# Shaping a nanobody against a DUF2110 family protein

A phenylalanine sits in a loop just beyond a helix that ends in an arginine and a lysine, putting an aromatic ring next to positive charge. It marks our site on the target, a DUF2110 family protein from Thermoproteota.

Target sequence: MARRVSHKVKLYTVLGDYVAIEVEAGTSIELLRKIQKVLNKGGEDVEDSIRMIQHFDVFYSLMCRKFKDFLTPKKNISELLRGNVLVDKIKLAKRDDEKVVVIVFDKSLNKDLIEKALTELGYEVIL

The binder is a nanobody, with binding loops CDR1, CDR2 and CDR3.

Starting sequence: EVQLVESGGGVVQPGRSLRLSCAASGFTSTEYIDHWVRQAPGKGLEWIGNIDDDGDTLYNPSLKSLVTISRDDSTNTLYLQMNSLRAEDTAIYYCARLEVSYDSSYGLHSYKLSWGKGTLVTVSS

Predicted starting complex, target first:
Amino acid sequence: MARRVSHKVKLYTVLGDYVAIEVEAGTSIELLRKIQKVLNKGGEDVEDSIRMIQHFDVFYSLMCRKFKDFLTPKKNISELLRGNVLVDKIKLAKRDDEKVVVIVFDKSLNKDLIEKALTELGYEVIL
Amino acid sequence: EVQLVESGGGVVQPGRSLRLSCAASGFTSTEYIDHWVRQAPGKGLEWIGNIDDDGDTLYNPSLKSLVTISRDDSTNTLYLQMNSLRAEDTAIYYCARLEVSYDSSYGLHSYKLSWGKGTLVTVSS
Repeated sequence: MARRVSHKVKLYTVLGDYVAIEVEAGTSIELLRKIQKVLNKGGEDVEDSIRMIQHFDVFYSLMCRKFKDFLTPKKNISELLRGNVLVDKIKLAKRDDEKVVVIVFDKSLNKDLIEKALTELGYEVIL
Repeated sequence: EVQLVESGGGVVQPGRSLRLSCAASGFTSTEYIDHWVRQAPGKGLEWIGNIDDDGDTLYNPSLKSLVTISRDDSTNTLYLQMNSLRAEDTAIYYCARLEVSYDSSYGLHSYKLSWGKGTLVTVSS
């Protein structure tokens, strides 16, 4: 029987005021699409983040070789200027052979907004 | 126009060896990582390993003893050597090139991933 995907999401702040979540890679794509819909934010940044998650090992090996902490998804310039960006950057990581994704949200998105969205979507938010 | 073309697939008996080739053309970046990835019927993509522009290799630990990746820079051709093939190694094998560039004006990286069409390997007794 296949392992069920985790509904737990760690929520915290990085690099000053940026809001981030850590989630199992298998759950992360669905989570991104759901948050995108609830907040009505994100375009190319979400799709490019999903692309990098879908090719996890390829992009993870890039991070390992180039000593990068984060990958920056492609952003549409008109969406950026209109404040329609959800994802600032992502980190691909492995914890005890478990693939995880750290999603750093755009600076315009505060902790209360993200926490409320996650709770409405049925995720267990861990602070 | 960038292009990756795999070749060398076919039907092989279990226990045999096979070398796949991937001819790369049209690429202009000097910073890149070449990958082999496979997809067995009804399954997701499985990363095999890579070789960077300096020639350093990295492998999927579960496959490390069975595969060797190399590249001939004079012909821009990537190779995958597979040994002791088993039925579970039946898959479409893809090569991919991840090009990395850095736009210092915005402090942004560009990550362009190009794929070949794949070559089918069938391991059958």

All structures and outcomes here are computed rather than measured, with each effect judged by comparing predicted interfaces. Residues are numbered sequentially along each chain, not by an antibody scheme. Mutations are always in the binder, and each mutant is built on and compared with the running best, initially the starting design.

## 1. H35L/D53Y

H35L/D53Y is predicted to impair binding. It makes CDR1 more hydrophobic and replaces a CDR2 charge with an aromatic ring. Neither the start nor the mutant can be placed reliably on the target, so contacts cannot explain the decline.

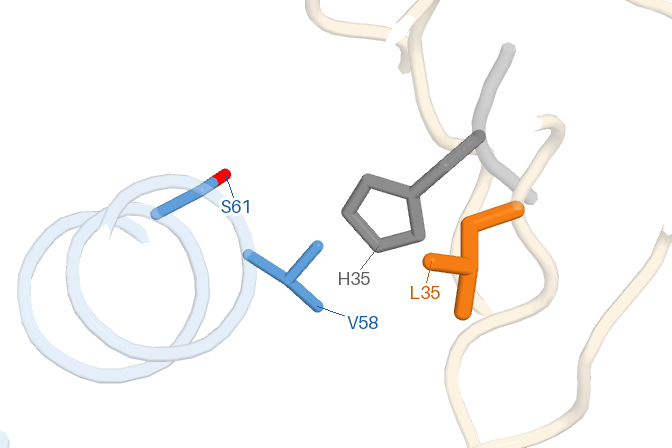
H35L near target V58 and S61, with the old side chain in gray, the new one in orange and target residues in blue. The close-ups each come from a single predicted structure, whose polar contacts are dashed; only those that persist from model to model count as bonds in the text.

## 2. H35L/L113H

With H35L/L113H, computed binding goes down. Histidine and leucine trade places between CDR1 and CDR3, leaving the overall composition unchanged. The binding geometry stays uncertain and offers no explanation.

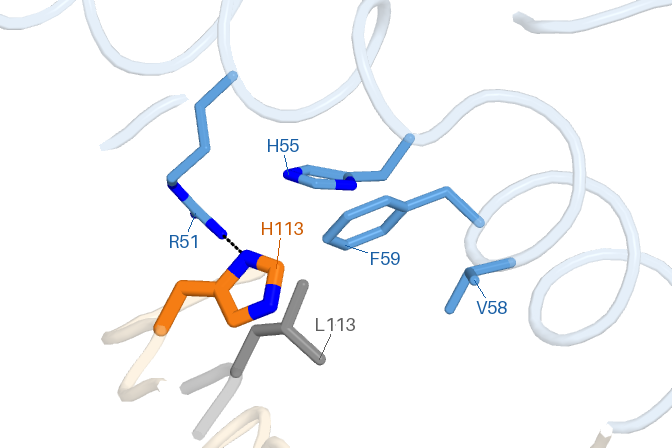
L113H with target R51, H55, V58 and F59.

## 3. D52K/D53E

D52K/D53E is disfavored by the calculation. One CDR2 charge is reversed, and the neighboring acid is lengthened. Losing negative charge might be costly against a site rich in lysine and arginine, but without a dependable model this is conjecture.

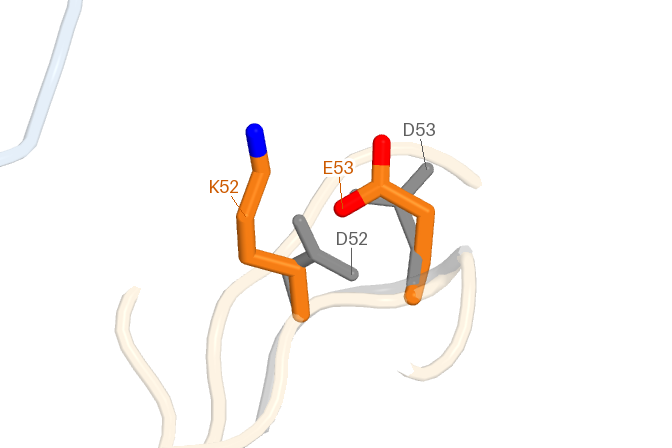
D52K/D53E, with the old binder laid onto the new pose and no target residue near enough to draw.

## 4. H35E/N50T

H35E/N50T lowers predicted binding. It adds an acid to CDR1 and replaces a CDR2 amide with a branched hydroxyl side chain. Again there are no trustworthy contacts to interpret, and the start remains the running best.

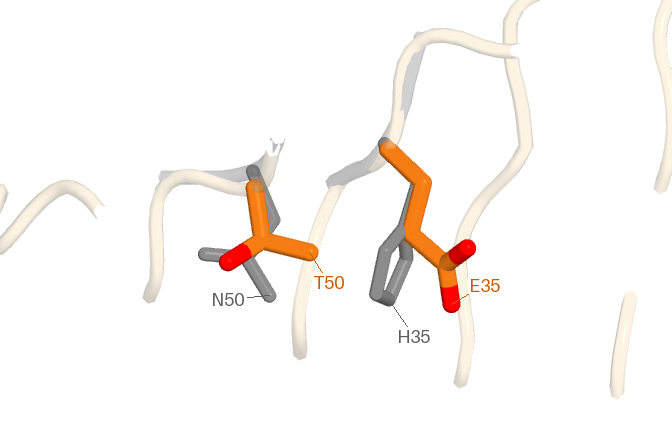
H35E/N50T, with the old binder superimposed on the new pose and no target residue within drawing range.

## 5. L58E/H109N

L58E/H109N is predicted to improve binding greatly. The nanobody now adopts a well-defined position. In CDR2, E58 forms a salt bridge with target R65 and a hydrogen bond to target S61, neither of which a leucine side chain can make. In CDR3, N109 rests against target F67, the loop phenylalanine.

Charge pairing is a plausible source of the gain, although the two mutations cannot be credited separately. Both are carried forward in the new running best.

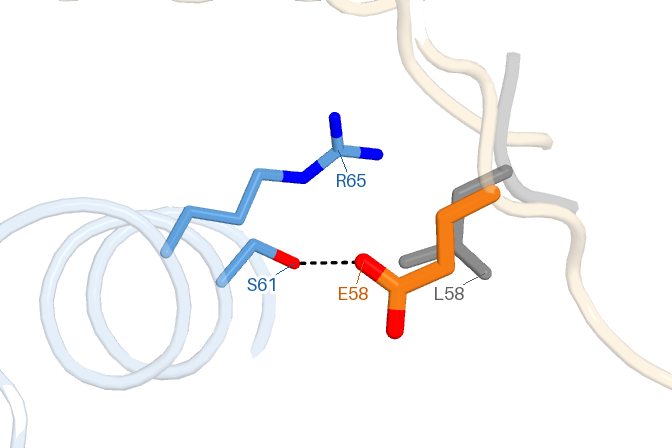
L58E with target S61 and R65.

## 6. Y106W/Y111L

Computed binding falls sharply with Y106W/Y111L. In the running best, CDR3 residue Y106 touches target I77. Binder Y111 nestles among target M52, F59, L62, F67 and L71, makes a backbone hydrogen bond with target R51, and hydrogen-bonds to the backbone of target T72.

The mutant has no reliable placement. Leucine is hydrophobic but may fill this pocket poorly, and the bulkier W106 could also contribute.

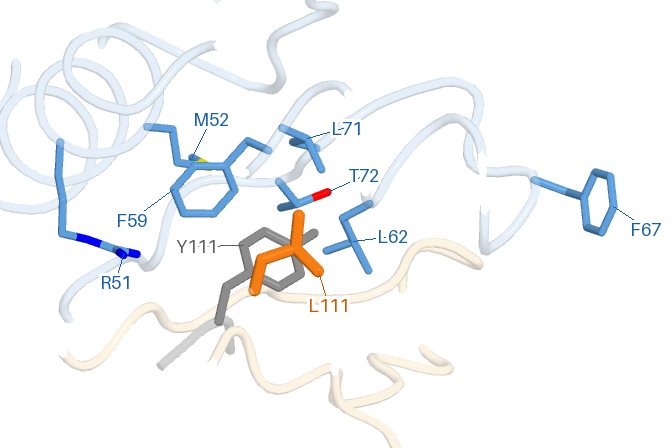
Y111L among target R51, M52, F59, L62, F67, L71 and T72.

## 7. N109M/Y111N

The calculation strongly disfavors N109M/Y111N. Both original CDR3 residues contact target F67, and with them replaced the complex becomes uncertain. A small, polar asparagine is probably a poor match for the hydrophobic surroundings of binder position 111.

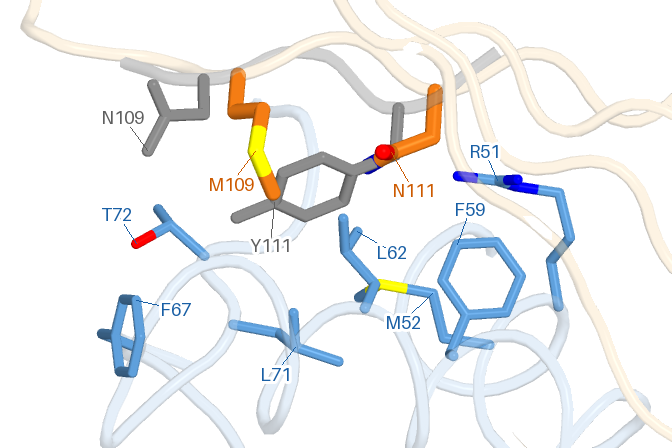
N109M/Y111N with target residues including F59, F67 and L71.

## 8. D53P/T57I

D53P/T57I is predicted to impair binding severely. Beforehand, CDR2 residue D53 forms a salt bridge with target K66, while binder T57 only grazes target R65. Proline removes the charge and restricts the backbone, either of which might explain why the mutant no longer docks convincingly. An effect of T57I cannot be excluded.

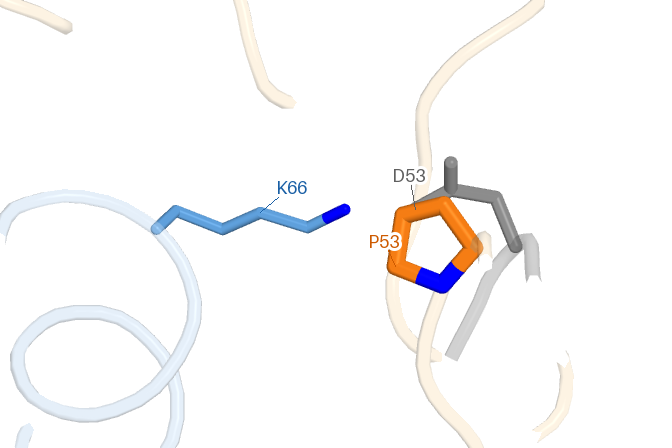
D53P near target K66, with the mutant laid onto the earlier design's pose.

## 9. I33N/H35W

I33N/H35W brings a large drop in computed binding. In the running best, these CDR1 residues lie against the target helix, I33 on its L62 and R65, and H35 on its V58. The mutant's orientation is unresolved. Asparagine may give up hydrophobic packing, while tryptophan may need more room than is available.

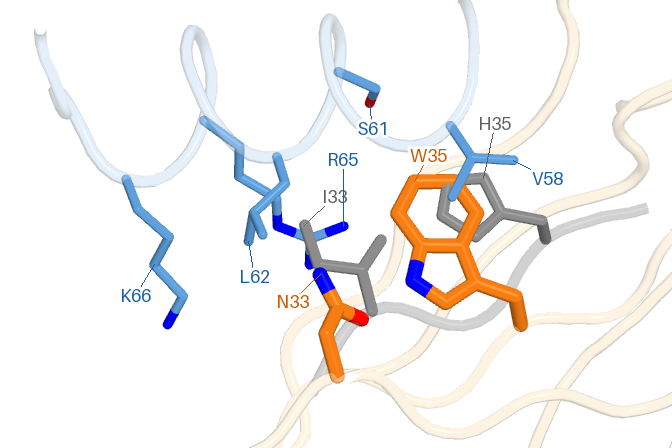
I33N/H35W with target V58, S61, L62, R65 and K66.

## 10. D53N/Y111W

D53N/Y111W is heavily disfavored by the calculation. Neutral asparagine cannot keep the salt bridge to target K66, and tryptophan changes the shape of the ring that fills the hydrophobic pocket. Either could account for the loss of a settled complex, so keeping an aromatic ring is no guarantee.

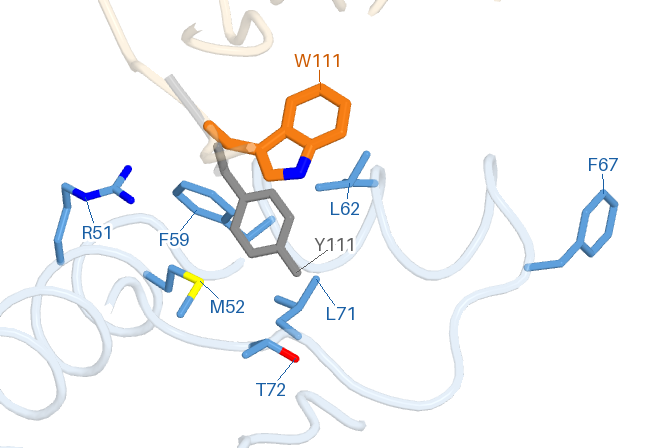
Y111W with target residues including M52, F59, F67 and T72.

## 11. N50F/Y111N

For N50F/Y111N, predicted binding is far weaker. CDR2 residue N50 hydrogen-bonds to target S61 and R65, which a phenylalanine side chain cannot do. The mutant also gives up the ring of binder Y111, so its uncertain placement may reflect damage to both polar and hydrophobic contacts.

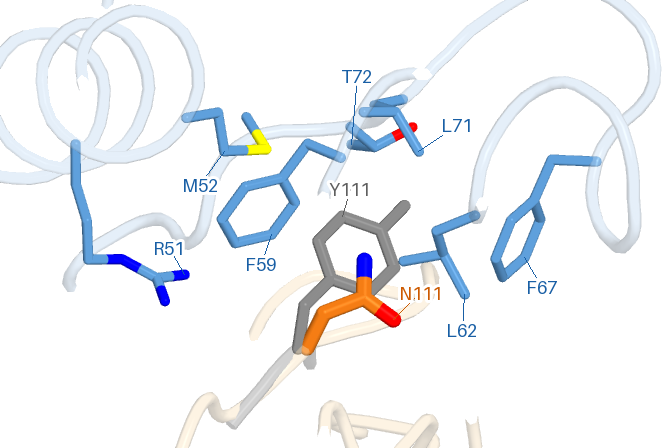
Y111N, laid onto the earlier design's pose, with target residues including F59, L62 and F67.

## 12. E31D/L108Y

E31D/L108Y leaves computed binding about the same. In CDR1, E31 lies against target K66, whereas D31 forms a salt bridge with it. In CDR3, L108 only brushes target K75, whereas Y108 leans on target T72 and K74.

New contacts need not bring a net gain, perhaps because polar groups must shed water to make them. Neither mutation is kept.

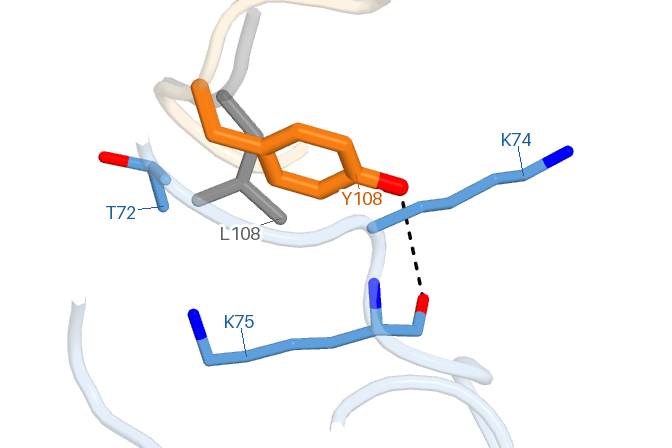
L108Y with target T72, K74 and K75.

## 13. E99D/Y111F

With E99D/Y111F, computed binding goes down steeply. Binder F111 keeps the backbone hydrogen bond to target R51, but it has no hydroxyl to offer target T72, and its packing shrinks to target L62 alone. Elsewhere in CDR3, V100 loses target F67 and Y106 loses target I77.

The hydroxyl may therefore help seat the whole loop. However, although binder position 99 has no lasting target contact in either design, shortening it could also reshape CDR3.

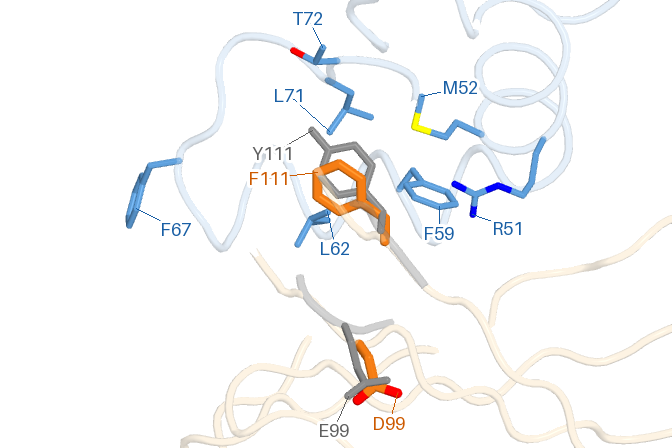
E99D/Y111F with target residues including R51, L62, F67 and T72.

## 14. H35Y/N50D

H35Y/N50D is predicted to weaken binding greatly. The running best has H35 against target V58 and N50 bonded to target S61 and R65, while the mutant cannot be positioned with confidence. An acid near arginine looks attractive, but aspartate lacks asparagine's hydrogen-bond donor, and tyrosine may crowd the helix.

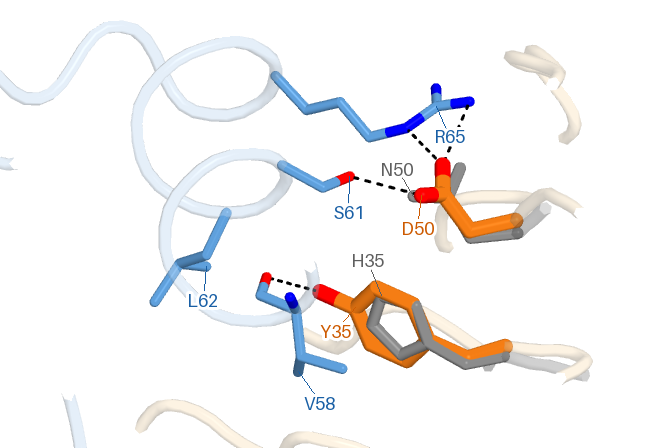
H35Y/N50D with target V58, S61, L62 and R65.

## 15. Y32D/Y111K

The calculation disfavors Y32D/Y111K by a wide margin. CDR1 residue Y32 has only a glancing contact with target K66, though it may support its own loop. Lysine at binder position 111 would bring charge into a hydrophobic pocket, a likely reason that no clear binding geometry emerges.

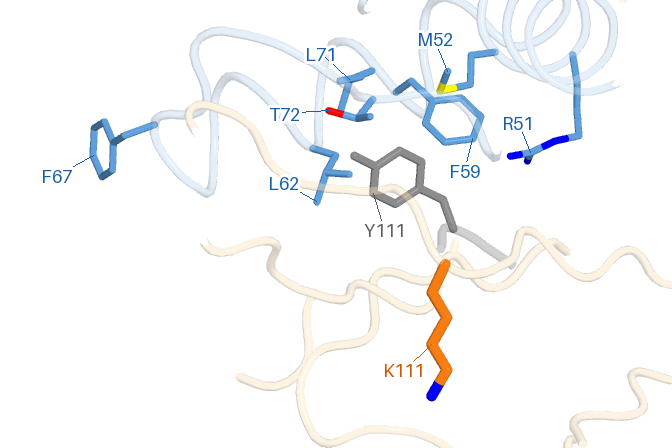
Y111K with target residues including M52, F59, L62 and L71.

## 16. Y106T/S110T

Y106T/S110T is favored by the calculation. In CDR3, the smaller T106 keeps the contact with target I77 and adds target L80. Binder T110 meets target K74, where serine had no steady partner, and the unchanged binder L108 now settles against target T72 and K75.

The compact, branched threonines may let the loop fit more closely. Both join the running best.

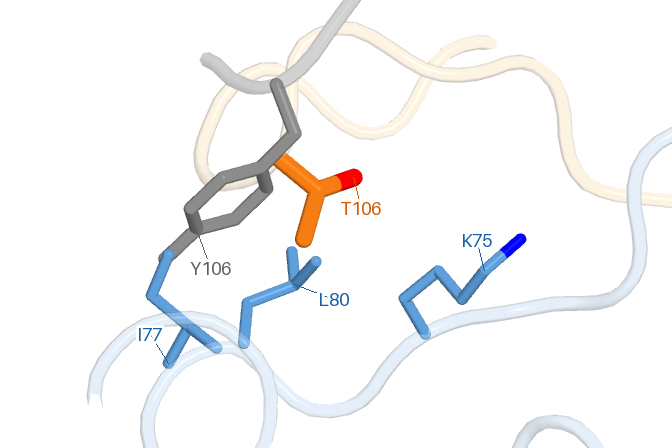
Y106T with target K75, I77 and L80.

## 17. E31M/S101Y

Computed binding goes up with E31M/S101Y. In CDR1, M31 lies against target K66 as the glutamate did, and CDR3 position 101 has no persistent target contact before or after.

The differences appear nearby. Binder D52 gains packing and a salt bridge with target K66, while binder I33 exchanges target R65 for K66. This suggests an indirect adjustment, but the contacts do not reveal which mutation causes it. Both are kept.

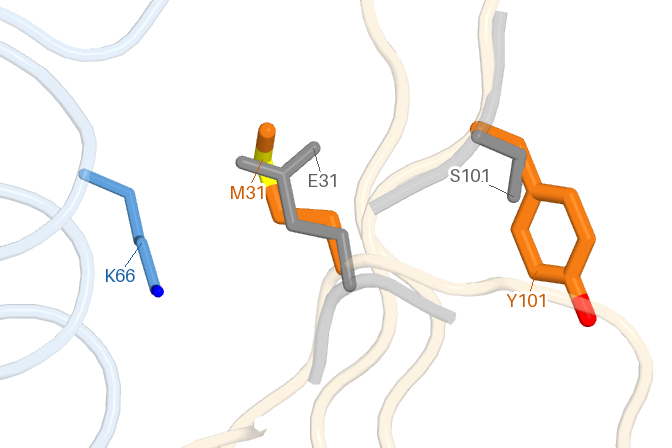
E31M/S101Y with target K66.

## What this target wants from a binder

The best design overall is E31M/L58E/S101Y/Y106T/H109N/S110T. It has a confidently modelled interface and is predicted to bind far better than the start.

Final sequence: EVQLVESGGGVVQPGRSLRLSCAASGFTSTMYIDHWVRQAPGKGLEWIGNIDDDGDTEYNPSLKSLVTISRDDSTNTLYLQMNSLRAEDTAIYYCARLEVYYDSSTGLNTYKLSWGKGTLVTVSS

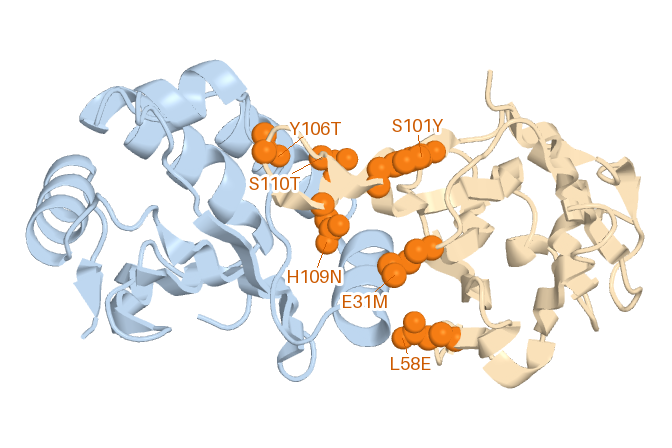
The whole final complex, with the target pale blue, the binder pale orange and side chains that differ from the start as orange spheres.

The predictions favor tyrosine at binder position 111, with its ring among target M52, F59, L62, F67 and L71 and its hydroxyl at the backbone of target T72. Every mutant replacing it fares far worse, although each carries a second mutation. Binder L98, V100, N109 and L113 extend the packing, while threonines at 106 and 110 are favored as a pair.

Along the target's S61, R65 and K66, the favored chemistry is polar and acidic. Binder N50 and E58 engage S61 and R65, and binder D52, D53 and D54 pair with K66. Beside them, binder I33 and H35 supply medium-sized side chains against the helix, and M31 is favored together with Y101.

The calculations argue against replacing binder Y111, removing CDR2 acids, or putting bulky aromatics at binder positions 35 and 50. Because these lessons come from paired mutations, they are firmer for the combinations than for any single residue.